User: A tyrosine on one of the target's helices offers an antibody an aromatic ring to lean on. The target is an SRPBCC domain-containing protein from a Chloroflexota bacterium, and the binder is an Fv.

Target: MTTRTDGTPIRHVVRVEAPIDIVRTYFTDPKRIVEWWPTRATVDLRVGGELKFEFDQPDGRTDSARGTFVELARDRIVLTWGFDRDAALPPGSSRVEITLEADGRATVVRLEHRGLPETHRRSHDDGWAYFLSRLTSVARSNA

Starting Fv: VH: EVQLVESGGGLVQPKGSLKLSCAASGFTFSKYIMNWVRQAPGKGLEWVARIFLKSTGGVTYYADSVKDRFTISRDDSQSMLYLQMNNLKTEDTAMYYCVRYGFLYWGQGTSVTVSS VL: DIQMTQSPASLSASVGETVTITCRASGNIHKRLAWFQQKQGKSPQLLVYNADKLIDGVPSRFSGSGSGTQYSLKINSLQPEDFGSYYCQHYYLLPITFGGGTKLEIK

This is the structural model for those sequences.
Amino acid sequence: MTTRTDGTPIRHVVRVEAPIDIVRTYFTDPKRIVEWWPTRATVDLRVGGELKFEFDQPDGRTDSARGTFVELARDRIVLTWGFDRDAALPPGSSRVEITLEADGRATVVRLEHRGLPETHRRSHDDGWAYFLSRLTSVARSNA
Amino acid sequence: EVQLVESGGGLVQPKGSLKLSCAASGFTFSKYIMNWVRQAPGKGLEWVARIFLKSTGGVTYYADSVKDRFTISRDDSQSMLYLQMNNLKTEDTAMYYCVRYGFLYWGQGTSVTVSS
Amino acid sequence: DIQMTQSPASLSASVGETVTITCRASGNIHKRLAWFQQKQGKSPQLLVYNADKLIDGVPSRFSGSGSGTQYSLKINSLQPEDFGSYYCQHYYLLPITFGGGTKLEIK
């Protein structure tokens, strides 16, 4: 029996009608992060700094994700990612890479998620589609 | 056990003001996003306002029907949620519910009647 | 803003029958759809979230389904305790909106 980690990352591209500096705050500022992504967020915004995101579910459960910033540039943010109670995807076991590109008055957001076990690919692909659609709506409204 | 208990409802004249309270217990209040939802007599449910955590800036959001007239606020040290209602209109007449994020836990409601 | 259109507005059925209530969203809500039951004089109670996930303690005769803009709540083998009002709700984006409700009455 073989569990296989696919070398092909999950990729999403969305266009956000807001300037790059505004869009970047939705990945770095907890006040903005909670508008589209987790229910609660803490962020130590430095390379090597830890982030902790909590996702409250309607049934009363809370899913806790943790990560560490690997790269923090104006146009690129890289963080490790995993869930406290997920043996197949523990903290540090995967990597989220975000690239921002200015396009006139808008920003193109490219997201890649690497290191996901096969059992988690569809759920995370669906999850990113959902969350990134929220980001496009929320960031436009606040720009 | 999670409990949410609203108070402060009553009869008020149009253009008047009223402040609703919600006492929370059985959970760490400061860690939860909170909402107000209302229901006019014999009508459906309408979301009114949301307040995020103070630890992430305490951002507030409102339904268009109440924007600029209502203010949601929280006191985490006392586990209290508030709704300040100003410039009240007859269409604000409703049962007002305190609701925790996720919408699993609701209070029993407090009744507000706006009538001349 | 996303509006929820719920149908029917009222429904009469006998104990033991199966009923279906539907909700249509004016835009894709990515299965962030909840169903509530409200008994006369009581607060709403959450039954289903994420379109098809039952809250613990909700009888298995309740089931939710749907995706995109179209969603349904099905109640198999109606029991006397199932009558009351039902509401759908999206929680995809603010503002959160509810359907207009369905009053389920026992024939």

What surrounds that tyrosine?

Expert: Tyr130 shares its helix with Ser133, Arg134 and Ser137. The site also includes helical Val34, strand residues Thr39, Arg40 and Asp56, and a loop bearing Pro58 and Asp59. Every structure and binding effect here is computed, not measured. Numbering is sequential along each chain, binder residues are marked VH or VL, and "the parent" means the best design so far.

User: The first trial is VH F52T + VL R32Y. VH Phe52 rests on Val34, and VL Arg32 on Tyr130. Assuming this variant were built, would it beat the parent at binding?

Expert: Probably not; it is predicted to fall far short. No reliable pose emerges, and either mutation could be responsible.

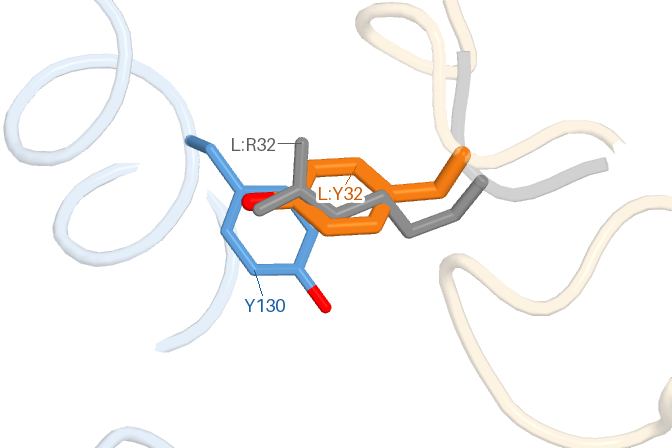
VL R32Y beside Tyr130, with the old side chain gray, the new one orange and target residues blue. These views use one predicted model apiece and draw its polar contacts as dashes; the text counts only contacts that most of the models share.

User: VH Tyr101, in CDR-H3, lies against Thr39 and Asp56. Any binding benefit from Y101F?

Expert: None; it is predicted to be a major liability. The complex cannot be modelled with confidence. Only the hydroxyl is removed, so it probably matters in these polar surroundings, although the parent shows no hydrogen bond from it to the target.

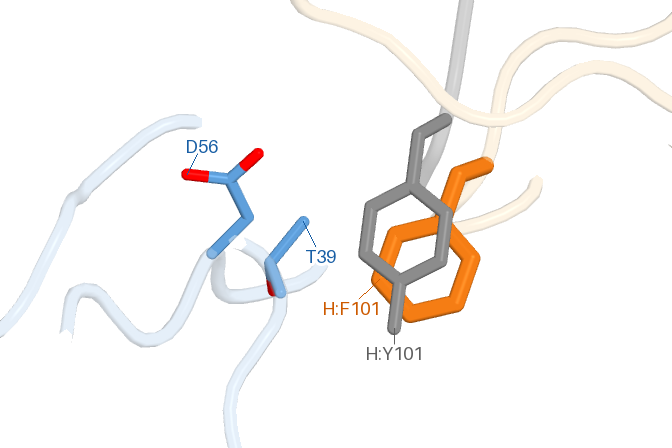
VH Y101F with Thr39 and Asp56.

User: VL Leu93 touches Arg134 and Ser137. True or false: with L93E, the Fv no longer binds as well as the parent.

Expert: True, predicted binding is much weaker, and the pose is uncertain. Glutamate might seem a natural partner for Arg134, but a nonpolar surface against the arginine's hydrocarbon stem may be worth more than an opposite charge.

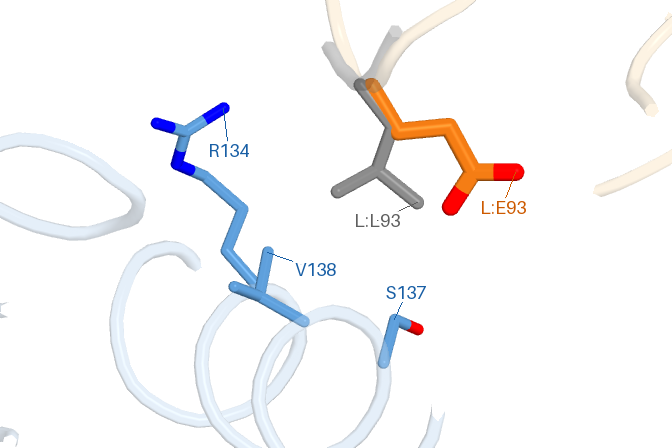
VL L93E, laid onto the parent's pose, with Arg134, Ser137 and Val138.

User: VH Tyr32 grazes Asp56, and VL His30 leans on Tyr130. If VH Y32Q + VL H30E were made, would it lose grip?

Expert: Yes, its modelled grip loosens sharply, leaving no dependable pose. Both positions give up a ring, and glutamate may be a poor neighbour for Tyr130, but the two effects cannot be separated.

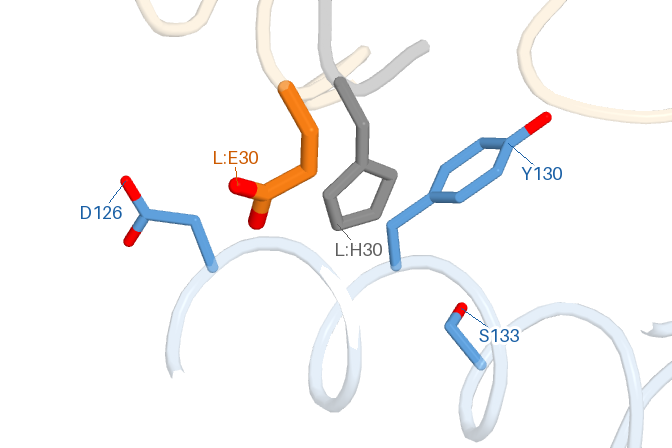
VL H30E with Asp126, Tyr130 and Ser133.

User: VH Leu104 contacts Asp59, while VL Leu93 meets Arg134 and Ser137. Does VH L104I + VL L93Y outperform the parent?

Expert: No, it is predicted to underperform badly. The model cannot place it with confidence. Isoleucine branches nearer the backbone and tyrosine is bulkier, so either could spoil a fit that suits leucine.

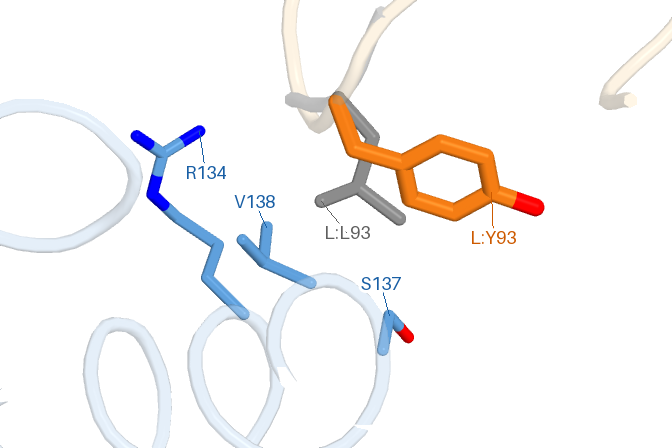
VL L93Y, laid onto the parent's pose, with Arg134, Ser137 and Val138.

User: VH Thr56, in CDR-H2, sits against Val34. Would a T56S variant beat the parent?

Expert: Probably not; it is expected to fall short, and its pose is unreliable. Serine keeps the hydroxyl but lacks the methyl group, which plausibly provides the nonpolar contact with valine.

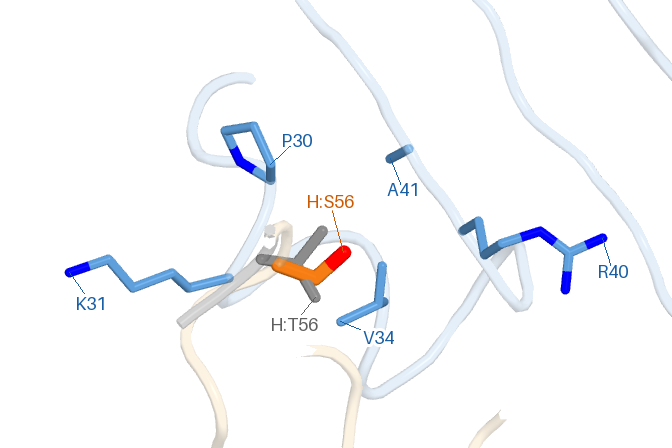
VH T56S with Pro30, Lys31, Val34, Arg40 and Ala41 of the target.

User: VL Ile55 touches Asp59. VL Tyr92 lies on Tyr130 and Arg134, hydrogen-bonds to Ser133, and bonds to Arg134 through its backbone. Any benefit from VL I55A + Y92F?

Expert: None; the pair is a large predicted liability, with no trustworthy pose. Phenylalanine cannot make the side-chain bond to Ser133, and alanine offers Asp59 less surface. Either loss could explain it.

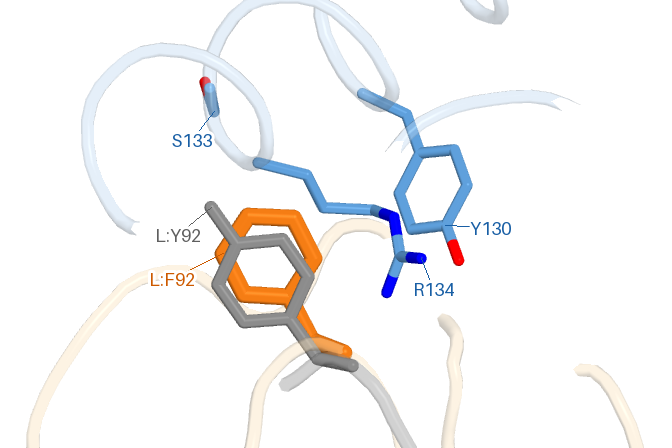
VL Y92F with Tyr130, Ser133 and Arg134.

User: VH Tyr32 only brushes Asp56, and VH Leu53 rests on Arg40. True or false: with VH Y32W + L53F, binding falls below the parent's.

Expert: True, and the computed drop is large. No convincing complex forms in the model. Two enlarged side chains may crowd the target's strands, though neither is tested alone.

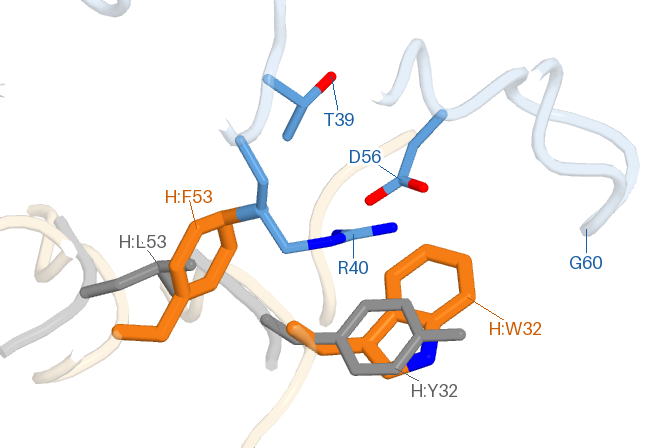
VH Y32W + L53F with Thr39, Arg40, Asp56 and Gly60.

User: VL His30, in CDR-L1, leans on Tyr130. Would H30Y cost the Fv its grip?

Expert: No, its predicted grip tightens greatly, and this becomes the parent. VL Tyr30 keeps the Tyr130 contact and reaches Ser133 too. The larger ring probably covers more of the helix face.

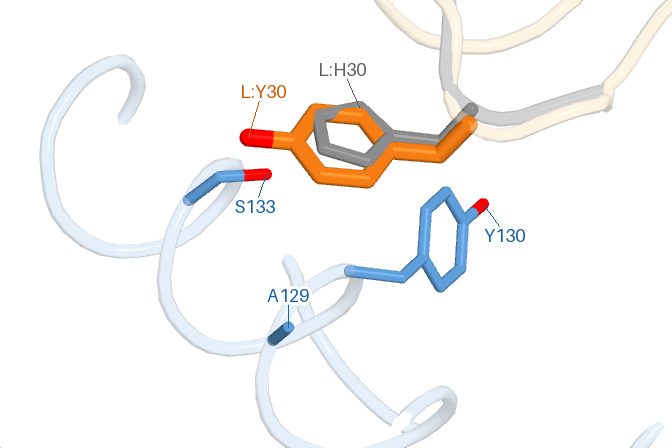
VL H30Y with Ala129, Tyr130 and Ser133.

User: VH Phe52 sits on Val34. Does F52L outperform the new parent?

Expert: Yes, it is predicted to outperform, and it is carried forward. VH Leu52 hardly reaches Val34, so the contacts do not explain the gain. Smaller size is no general rule either, since threonine here belongs to a pair that fares badly.

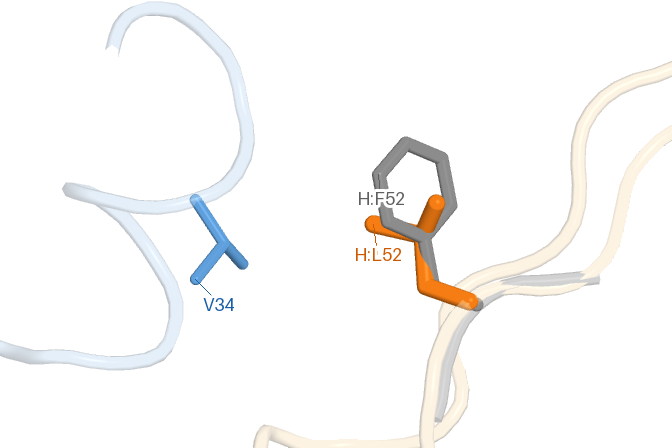
VH F52L with Val34.

User: Next is VH Y32R + VL R32K. VH Tyr32 skims Asp56, and VL Arg32 lies against Tyr130. Would this variant beat the parent?

Expert: Most likely, yes; predicted binding improves, and both mutations join the parent. VH Arg32 forms a salt bridge with Asp56, despite coming close to the like charge of Arg40. VL Lys32 still rests on Tyr130, and VH Lys31 now packs against Arg40. The salt bridge, which glutamine and tryptophan cannot make, is a plausible cause, but the credit belongs to the pair.

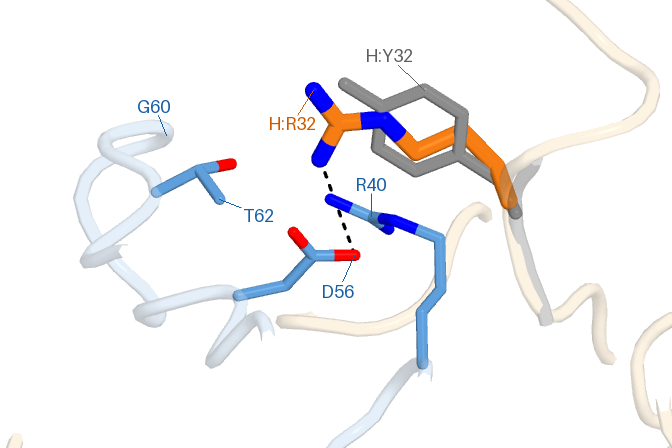
VH Y32R with Arg40, Asp56, Gly60 and Thr62.

User: VH Leu52 now has no steady target contact, and VL Leu93 still touches Arg134 and Ser137. Any benefit from VH L52M + VL L93Y?

Expert: None; it is a predicted liability. VH Met52 reaches Val34, while VL Tyr93 keeps Ser137 but loses Arg134. That loss may be the cost, consistent with the earlier pair containing L93Y, though neither trial isolates it.

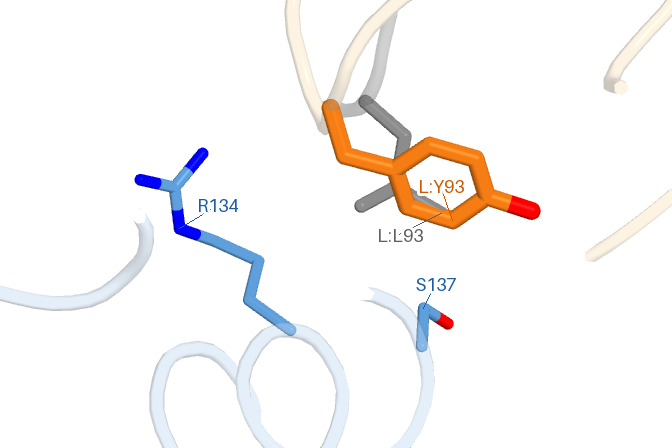
VL L93Y with Arg134 and Ser137.

User: VL Tyr49, a framework residue, lies on Pro58 and Asp59 and hydrogen-bonds to Asp59. True or false: Y49F binds less well than the parent.

Expert: False; it is expected to bind about as well, and the parent stays. VL Phe49 loses the hydrogen bond but keeps both packing contacts, so the ring seems to do the work. Water may readily replace the hydroxyl as a partner for this loop aspartate.

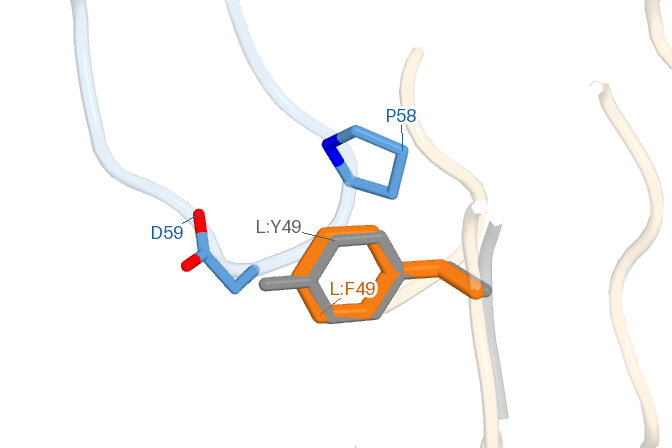
VL Y49F with Pro58 and Asp59.

User: VL Ile55, in CDR-L2, contacts Asp59. Would an I55Y variant lose grip?

Expert: No, its computed grip stays about the same, and the mutation is not kept. VL Tyr55 still touches Asp59, while VL Leu46 loses Pro58. There appears to be room for a ring, but no net reward.

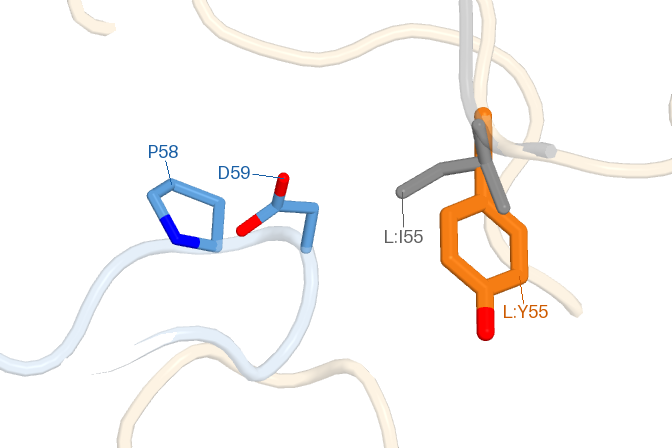
VL I55Y with Pro58 and Asp59.

User: With VL Ile55 on Asp59 and VL Leu93 on Arg134 and Ser137, does VL I55Y + L93P outperform the parent?

Expert: No, it is predicted to underperform by a wide margin. VL Tyr55 again touches Asp59, and VL Leu46 again loses Pro58. VL Pro93 makes no lasting contact, and VL Tyr92 loses its backbone bond to Arg134 while gaining a bond to the backbone of Ser133. Since I55Y alone is neutral, proline is the likely cause, removing leucine's packing and perhaps reshaping CDR-L3.

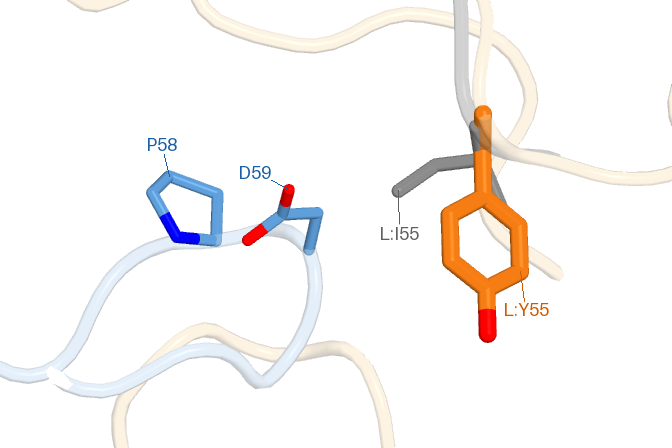
VL I55Y with Pro58 and Asp59.

User: VL Tyr30 now covers Ala129, Tyr130 and Ser133. Would a Y30P variant beat the parent?

Expert: Probably not; it is predicted to fall far short. VL Pro30 holds none of those contacts steadily. Proline is probably too short to reach the helix, and it may also constrain the loop.

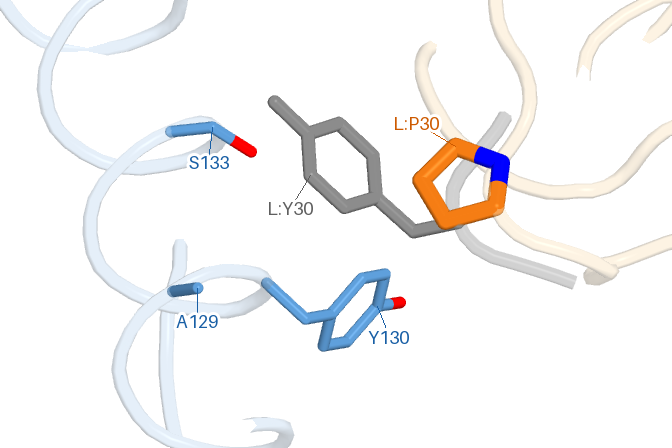
VL Y30P with Ala129, Tyr130 and Ser133.

User: Which design comes out best overall?

Expert: The one carrying VH Y32R + F52L and VL H30Y + R32K. Its predicted binding is far better than the starting design's, and its modelled interface is confident.

Final Fv: VH: EVQLVESGGGLVQPKGSLKLSCAASGFTFSKRIMNWVRQAPGKGLEWVARILLKSTGGVTYYADSVKDRFTISRDDSQSMLYLQMNNLKTEDTAMYYCVRYGFLYWGQGTSVTVSS VL: DIQMTQSPASLSASVGETVTITCRASGNIYKKLAWFQQKQGKSPQLLVYNADKLIDGVPSRFSGSGSGTQYSLKINSLQPEDFGSYYCQHYYLLPITFGGGTKLEIK

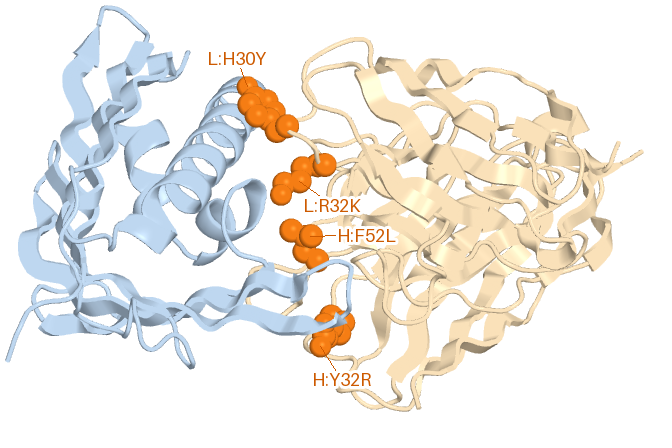
The whole final complex, with the target pale blue, the binder pale orange and side chains that differ from the start as orange spheres.

User: What does this target want from a binder?

Expert: Along the Tyr130 helix, the predictions favor broad packing. Tyrosine at VL 30 has the clearest support, and leucine at VL 93 does better against Arg134 and Ser137 than any replacement tried. VL Tyr92 adds packing and hydrogen bonds, while VL Lys32 rests on Tyr130.

At the strands, they favor keeping VH Tyr101 with its hydroxyl, and an arginine at VH 32 facing Asp56, though that gain is shared with VL R32K. VH Lys31, Ile33 and Leu53 complete the contact with Thr39 and Arg40. Near Val34, they favor threonine over serine at VH 56 and leucine over phenylalanine at VH 52.

The loop of Pro58 and Asp59 looks more tolerant, accepting tyrosine or phenylalanine at VL 49 and isoleucine or tyrosine at VL 55. The predictions argue against proline at VL 30 or 93, glutamate at VL 93, and trimming VH Tyr101 or Thr56, where even one small group appears to count.